The target is the bacterial circadian clock protein KaiB: MRVTMASPRAAGAEIWELRLYVADRSPNCLLALANLEDACEKYLAGRYQLEVVDLQKDPRRAADDQILAVPTLVRRLPEPVRKVVGDLSDTDRLLAGLQLRRIDGAT

The starting binder is a nanobody, numbered sequentially along its chain: DVQLQASGGGSVQAGGSLRLSCVASQNISDLSSMGWYRQVPGSQRERVALIFDDDELLAGSVEGRFTISRDNAKNSIYLQMNNLKPEDSAVYYCRAFYSFPYWGQGTQVTVSS

Predicted starting complex, target first:
């Protein structure tokens, strides 16, 4: 694919790469995953890929993004890399951590 | 690519029960999550229930009334809806998530008072 063209690097043209690291079946980790999936569809529909990394199943993956706590969301793209720790229940904090603007009243 | 077929909707009186089914075209054990969302015309889809392997998360408005379950052998998930209320009326969508969501066609649930 020659997508390059071009162009200015408009944020809406890029696919966001997100990872959510979880380590246990705690309500916080399940809620973080659900909140993240909902936010991605509301604010990034068609423009993201999300990988869920279960550190109970594959603990060596914590080194990939230097994960010290769970749950932790990592935005790998667009750069710069961002991390948001916690259950992601505070939508304003999640949007700020991802550098997204809340869409009010959508049309 | 995952294709999903939801069924089991219908009309019921308040207090009644319905059971929704969703069959996936591929092995569901490889998915990150599956679950049910619902949508009323003019609103965005809202989460009802998700299942992550053997763990479940239910929306507060349906906790105690709805149960989600999975049958890997049939590549299916189910939503048992008890004590239905008029506000549960919506189109219910099955969703599977791998790197991004895959949506089934909806099945209508209508609860009359």
């Amino acid at each position: 694919m020659r997508v390059t063209m071009a162009s200015p690097r408009a944020a809406g043209a890029e696919i966001w790469e997100l990872r959510l690291y979880v380590a246990d079946r705690s309500p916080n980790c399940l809620l973080a995953l659900a909140n993240l999936e909902d936010a991605c569809e509301k604010y990034l529909a068609g423009r993201y890929q999300l990988e869920v990394v279960d550190l109970q199943k594959d603990p060596r993956r914590a080194a990939d993004d230097q994960i010290l706590a769970v749950p932790t969301l990592v935005r790998r793209l667009p750069e710069p890399v961002r991390k948001v720790v916690g259950d992601l229940s505070d939508t304003d904090r999640l949007l700020a951590g991802l550098q997204l603007r809340r869409i009010d009243g959508a049309t | 690519d995952v294709q999903l077929q939801a069924s089991g909707g219908g009309s019921v009186q308040a207090g009644g029960s319905l059971r929704l089914s969703c069959v996936a075209s591929q092995n569901i054990s490889d998915l990150s999550s599956m679950g049910w969302y619902r949508q009323v015309p003019g609103s965005q889809r809202e989460r009802v229930a998700l299942i992550f392997d053997d763990d479940e998360l239910l929306a507060g408005s349906v906790e105690g009334r709805f149960t989600i379950s999975r049958d890997n052998a049939k590549n299916s998930i189910y939503l048992q809806m008890n004590n239905l209320k008029p506000e549960d009326s919506a189109v219910y969508y099955c969703r599977a998530f791998y790197s991004f969501p895959y949506w089934g066609q909806g099945t209508q649930v209508t609860v009359s008072s």

All structures and binding effects described here are computed, and none has been measured.

The first step is D55A in the binder's CDR2, where the aspartate forms a salt bridge with target R25 and packs against R25 and L30. The variant outperforms the starting design in silico and becomes the reference. A55 still touches R25, while binder F52 gains contacts with target V22 and V52 and binder D53 loses its salt bridge to K57. Better seating of F52 on this hydrophobic strand surface may outweigh the lost charge pairs.

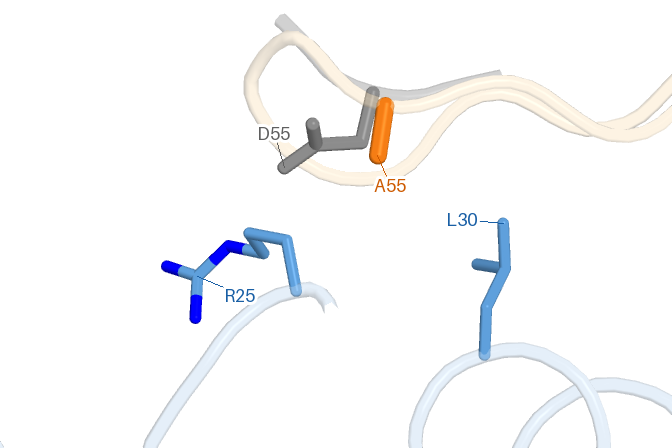
D55A is shown near target R25 and L30, with the old side chain gray, the new one orange and target residues blue. In every panel, a dashed line is a polar contact in that particular model; the text goes by what most predictions agree on, which may be fewer bonds.

The next step combines L31T in CDR1 with L50I and D53R in CDR2. Binder L31 has no stable contact, L50 rests on target A34, and D53 pairs with target R25. Together the mutations are expected to reduce affinity and are dropped. T31 stays uninvolved, I50 only grazes the target helix, and R53 pairs with target D54 but lies close to the positive K57. Looser packing or charge repulsion could be responsible.

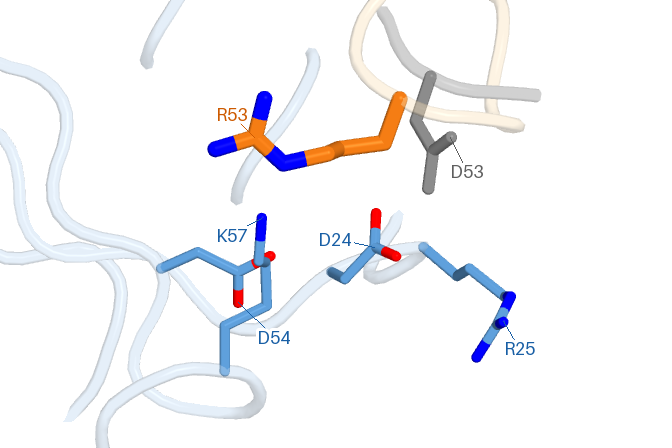
D53R is shown with target D24, R25, D54 and K57.

L57P and R95S replace a CDR2 leucine that covers target L30 and L31 and a CDR3 arginine that pairs with target E37. This variant underperforms the reference by a wide margin in silico, and no reliable binding arrangement emerges. Removing a hydrophobic contact and a salt bridge together probably costs too much, and proline may also distort the backbone.

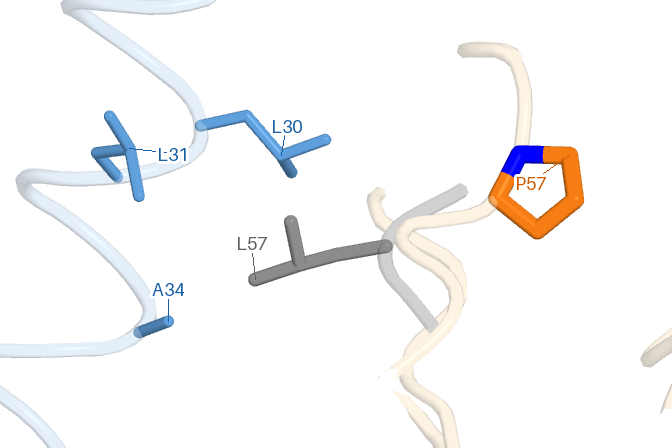
L57P is overlaid on the reference pose beside target L30, L31 and A34.

In CDR3, Y98M and S99D alter a tyrosine without lasting contacts and a serine whose backbone hydrogen-bonds to that of target L50. The pair is expected to reduce affinity. The backbone bond survives and M98 brushes L50, but binder F100 loses its packing on target Y48. That loss may matter, as may adding an acid near an acidic target helix.

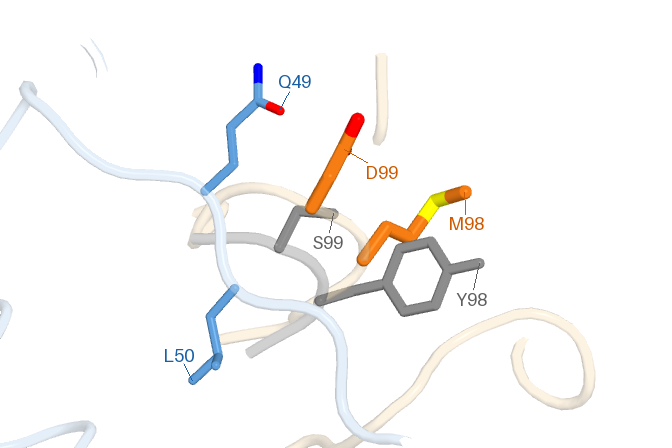
S99D and Y98M are shown with target Q49 and L50.

P101S changes a CDR3 proline that lies against target E41. Predicted affinity is essentially unchanged, and the mutation is not kept. The serine hydrogen-bonds to E41 and makes a backbone hydrogen bond with target Y48, while binder R95 adds a salt bridge to D38. The new polar contacts may merely compensate for the proline's packing and rigidity.

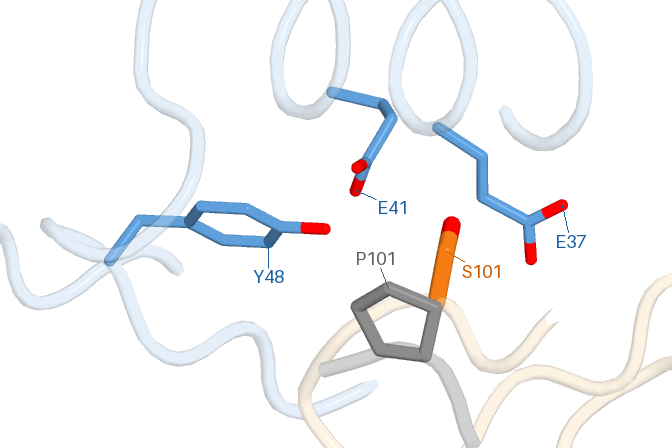
P101S is shown with target E37, E41 and Y48.

The following step joins S32I in CDR1 with F97S and S99G in CDR3. S32 has no persistent contact, F97 packs against target E37, Y48 and L50, and S99 supplies the backbone bond. The variant performs on a par with the reference in silico and is set aside. I32 reaches target V52, S97 only skims E37, and G99 keeps the backbone bond. Binder R95 gains a hydrogen bond to target Y48 as F100 loses contact with it, so gains and losses may cancel.

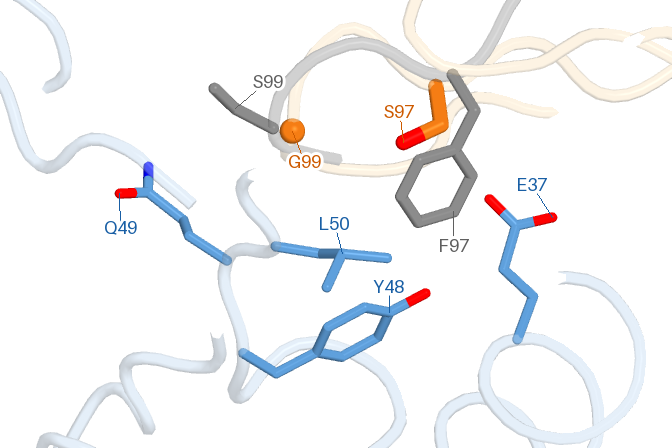
S99G and F97S are shown with target E37, Y48, Q49 and L50.

F97S and S99G are then combined with Y98K, again changing the packing phenylalanine and the backbone-bonded serine, along with the noncontacting tyrosine. This combination is expected to enhance affinity and joins D55A in the reference. S97 and G99 behave as before, and K98 finds no stable partner. Elsewhere, binder L50 gains target L33, and binder D53 regains K57 while approaching the like-charged target D54. No single mutation can be credited, but the large ring at 97 is evidently dispensable in this setting.

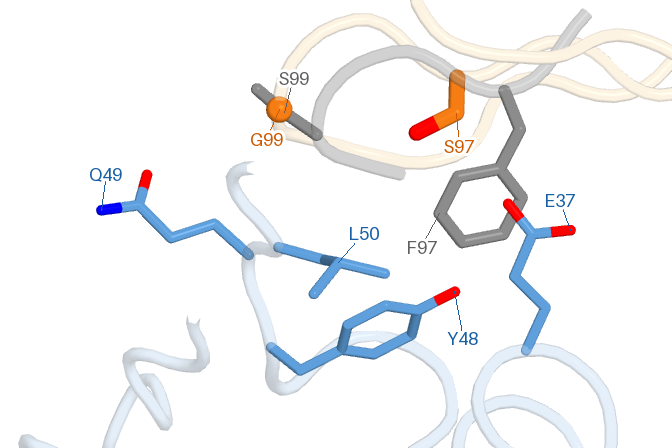
F97S and S99G are shown beside target E37, Y48, Q49 and L50.

S32I and A55D change a serine that now grazes target V52 and an alanine that rests on target R25 and L30. The result underperforms in silico. I32 packs against V52, but the restored aspartate touches R25 without forming a salt bridge, and binder L50 loses target L33. Reduced packing on the helix is a possible cause, although the two mutations are not separated here.

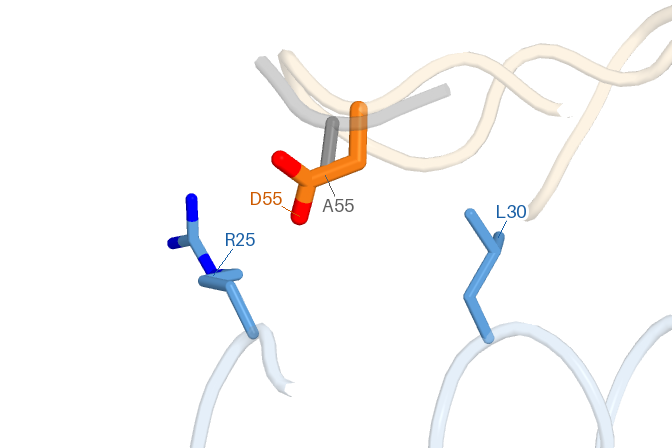
A55D is shown with target R25 and L30.

Next come S32I, F52R and P101S together. In the reference, S32 lightly touches target V52, F52 sits among target R25, L30, L33 and V52, and P101 lies on target E41 and Y48. No clear change in affinity is expected, and the reference stands. R52 retains only V52, while I32 spreads across target L33, L50 and V52 and S101 hydrogen-bonds to E41 and Y48. The isoleucine may fill part of the space left by the ring.

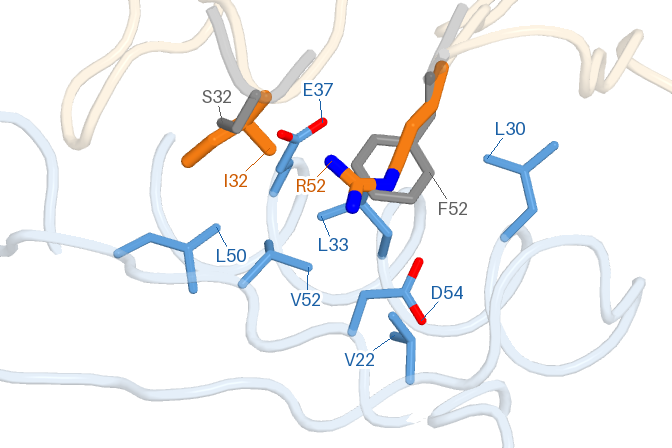
F52R and S32I are shown with target V22, L30, L33, E37, L50, V52 and D54.

F52L and R95N shrink the same CDR2 ring and replace an arginine that now pairs with target E37 and E41 and hydrogen-bonds to Y48. A large reduction in affinity is expected, and the modelled complex is too uncertain to assign contacts. Both variants lacking R95 share this result, which suggests that the acidic helix needs a long, positive partner, although each carries a second mutation.

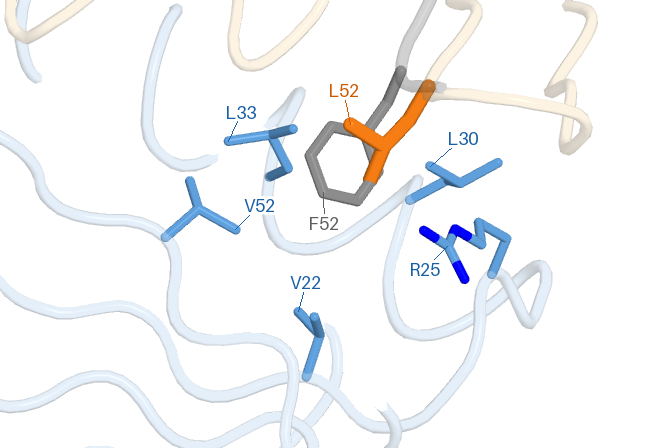
F52L is shown with target V22, R25, L30, L33 and V52.

The step with S33G, F52G and G99A removes a CDR1 hydroxyl bonded to target E37, deletes the F52 ring, and adds a methyl group at the backbone bond to target L50. It greatly underperforms in silico. The binder shifts, all three new residues make only glancing contacts, and the backbone bond disappears. The glycines probably leave too little side chain to cover target L30 and L33.

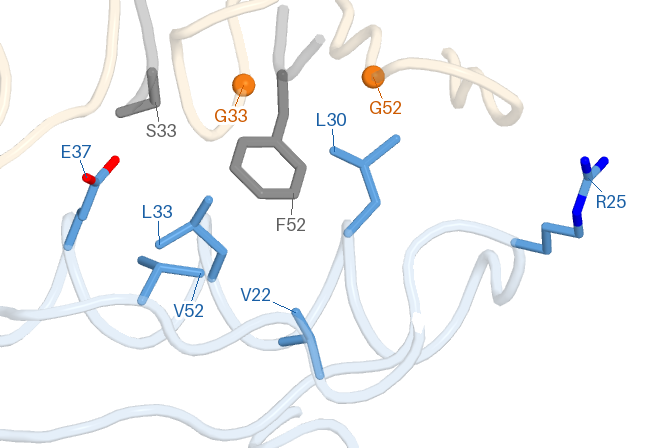
F52G and S33G are shown with target V22, R25, L30, L33, E37 and V52.

L50F enlarges the CDR2 leucine that packs against target L33 and A34. This single mutation is expected to reduce affinity sharply. The ring keeps both contacts and extends to E37, but binder R95 loses its salt bridge with E41. The space against the helix appears too tight for phenylalanine, which may disturb the neighboring charge pairs.

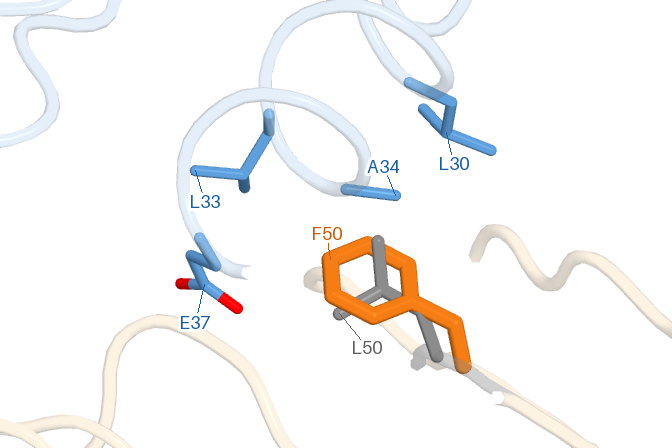
L50F is shown with target L30, L33, A34 and E37.

L50I and F52D alter both CDR2 residues that cover target L33, with L50 also touching A34 and F52 also touching R25, L30 and V52. In silico, the variant underperforms severely. The binder moves, both new side chains settle on L30, and D52 pairs with R25. Binder D53 loses its own bridge to R25, and S33 loses its hydrogen bond to E37. The new salt bridge thus seems only to replace an existing one while hydrophobic coverage shrinks.

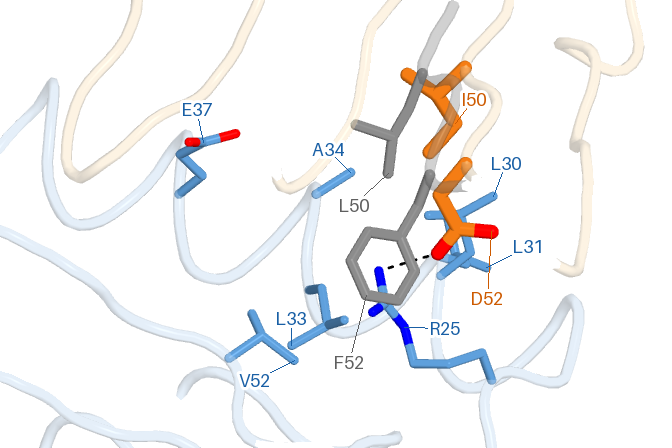
F52D and L50I are shown with target R25, L30, L31, L33, A34, E37 and V52.

F52R alone replaces the ring that spans target R25, L30, L33 and V52. It is expected to reduce affinity and is not retained. In a shifted pose, R52 pairs with target D24 and D54 and still touches L30, but it sits near the positive K57. Binder S33 loses its bond to E37 and binder L50 loses L33. The new salt bridges apparently do not repay these costs.

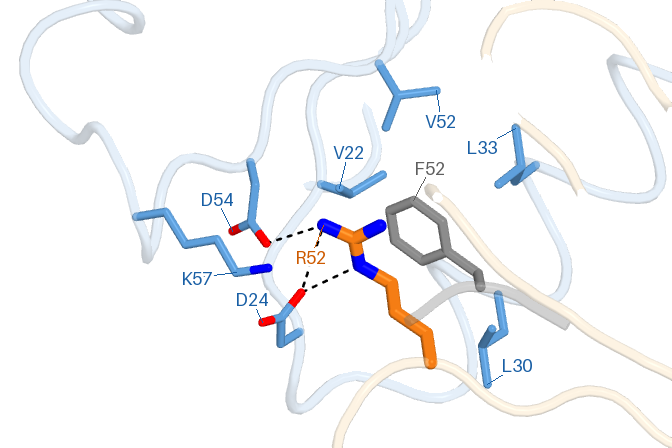
F52R is shown with target V22, D24, L30, L33, V52, D54 and K57.

D53E and P101R lengthen an acid that pairs with target R25 and K57 and replace the proline lying on target E41 and Y48. The variant underperforms the reference substantially in silico. R101 forms a salt bridge with E41, but E53 loses R25 while remaining near the negative target D54, and binder F52 also loses R25. A poorer fit to this target loop, or the loss of proline's rigidity, could explain the drop.

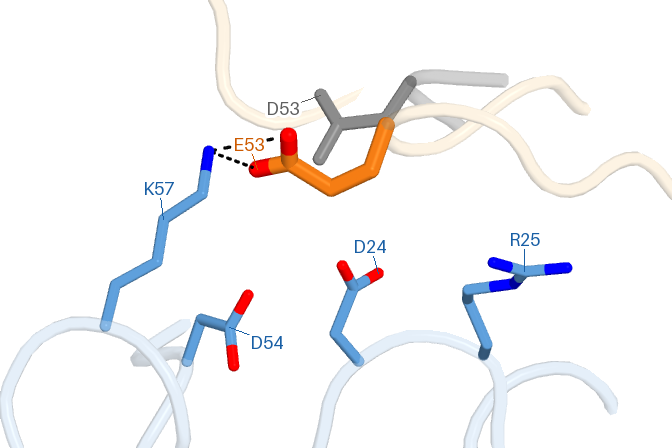
D53E is shown with target D24, R25, D54 and K57.

S32I on its own replaces the serine that grazes target V52. Lower affinity is expected. I32 packs against V52, yet binder F100 loses target Y48, as it did when S32I accompanied F97S and S99G. The added bulk may tilt the interface slightly while F52 is in place. This mutation could also account for the decline seen with A55D.

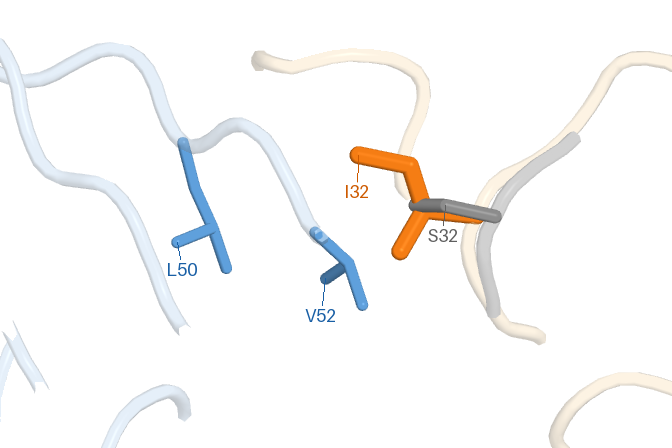
S32I is shown with target L50 and V52.

F52R is next paired with F100R, replacing the ring on target R25, L30, L33 and V52 and a CDR3 ring on target R9, Y48 and Q49. The double mutant outperforms the reference in silico, and both mutations are carried forward. The pose shifts, with R52 again bridging target D24 and D54 and R100 pairing with E41. Binder D54 gains a salt bridge to R25, and binder R47 and S97 hydrogen-bond to N35 and E37, although S33 and Y37 lose their hydrogen bonds. Since F52R alone underperforms, F100R makes the difference in this background, plausibly by securing the other end of the shifted interface. F100R is not tested without R52.

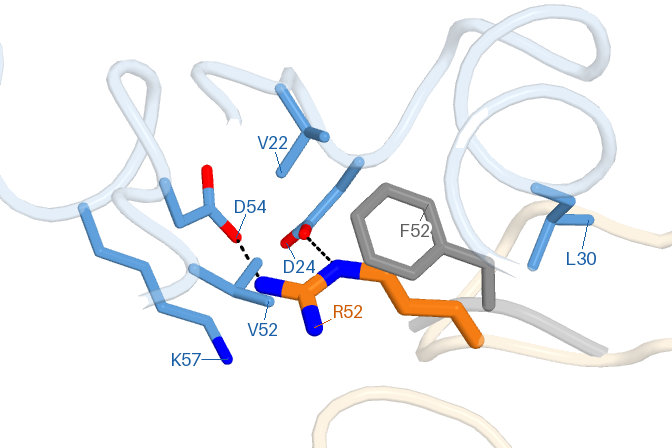
F52R is shown with target V22, D24, L30, V52, D54 and K57, with the previous binder overlaid on the new pose.

S32I and R52S change a serine now packed against target V52 and the arginine bridging target D24 and D54. Affinity is expected to fall steeply. I32 packs on target L33 and V52 and makes a backbone hydrogen bond with R25, but S52 keeps only L30. Binder D53 and D54 also lose their salt bridges to K57 and R25, suggesting that R52 supports the whole CDR2 charge network.

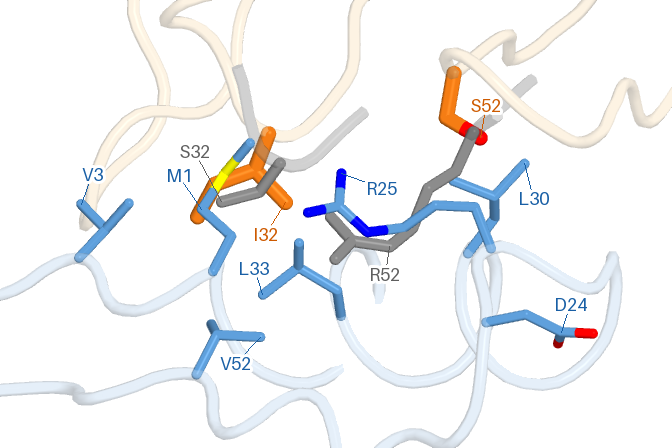
R52S and S32I are shown with target M1, V3, D24, R25, L30, L33 and V52.

The best design carries F52R, D55A, F97S, Y98K, S99G and F100R. It far outperforms the starting nanobody in silico, and its interface is predicted with confidence.

Final sequence: DVQLQASGGGSVQAGGSLRLSCVASQNISDLSSMGWYRQVPGSQRERVALIRDDAELLAGSVEGRFTISRDNAKNSIYLQMNNLKPEDSAVYYCRASKGRPYWGQGTQVTVSS

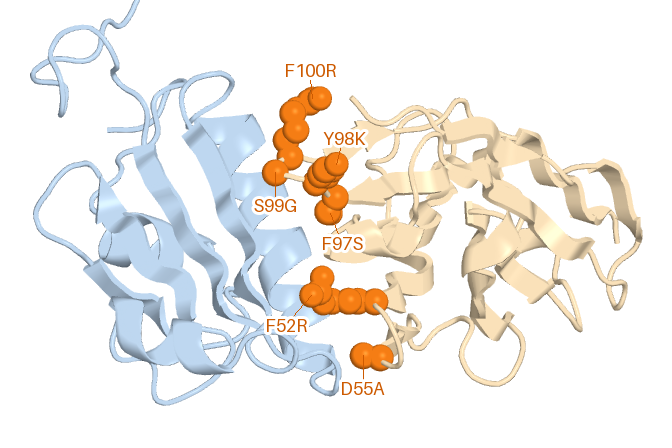
The final complex is shown with KaiB pale blue, the binder pale orange and the side chains that differ from the start as orange spheres.

Against KaiB, the predictions favor two charged regions flanking a modest hydrophobic contact. The acidic helix face, formed by target E37, D38 and E41, is best matched by arginines at binder positions 47, 95 and 100, with a small polar residue at 97. The mixed patch of target D24, R25, D54 and K57 suits an arginine at binder position 52, provided R100 accompanies it, and aspartates at 53 and 54. Between these regions, binder leucines at 50 and 57 cover target L30 and L31, and alanine at 55 rests against R25.

The models disfavor an aromatic ring at binder position 50 and isoleucine at 32 as a lone change. They also disfavor combinations that remove R95, replace D53, or put a smaller or acidic residue at 52. An added salt bridge or hydrophobic contact is not enough by itself, since several variants gain one and still lose predicted affinity as contacts elsewhere give way.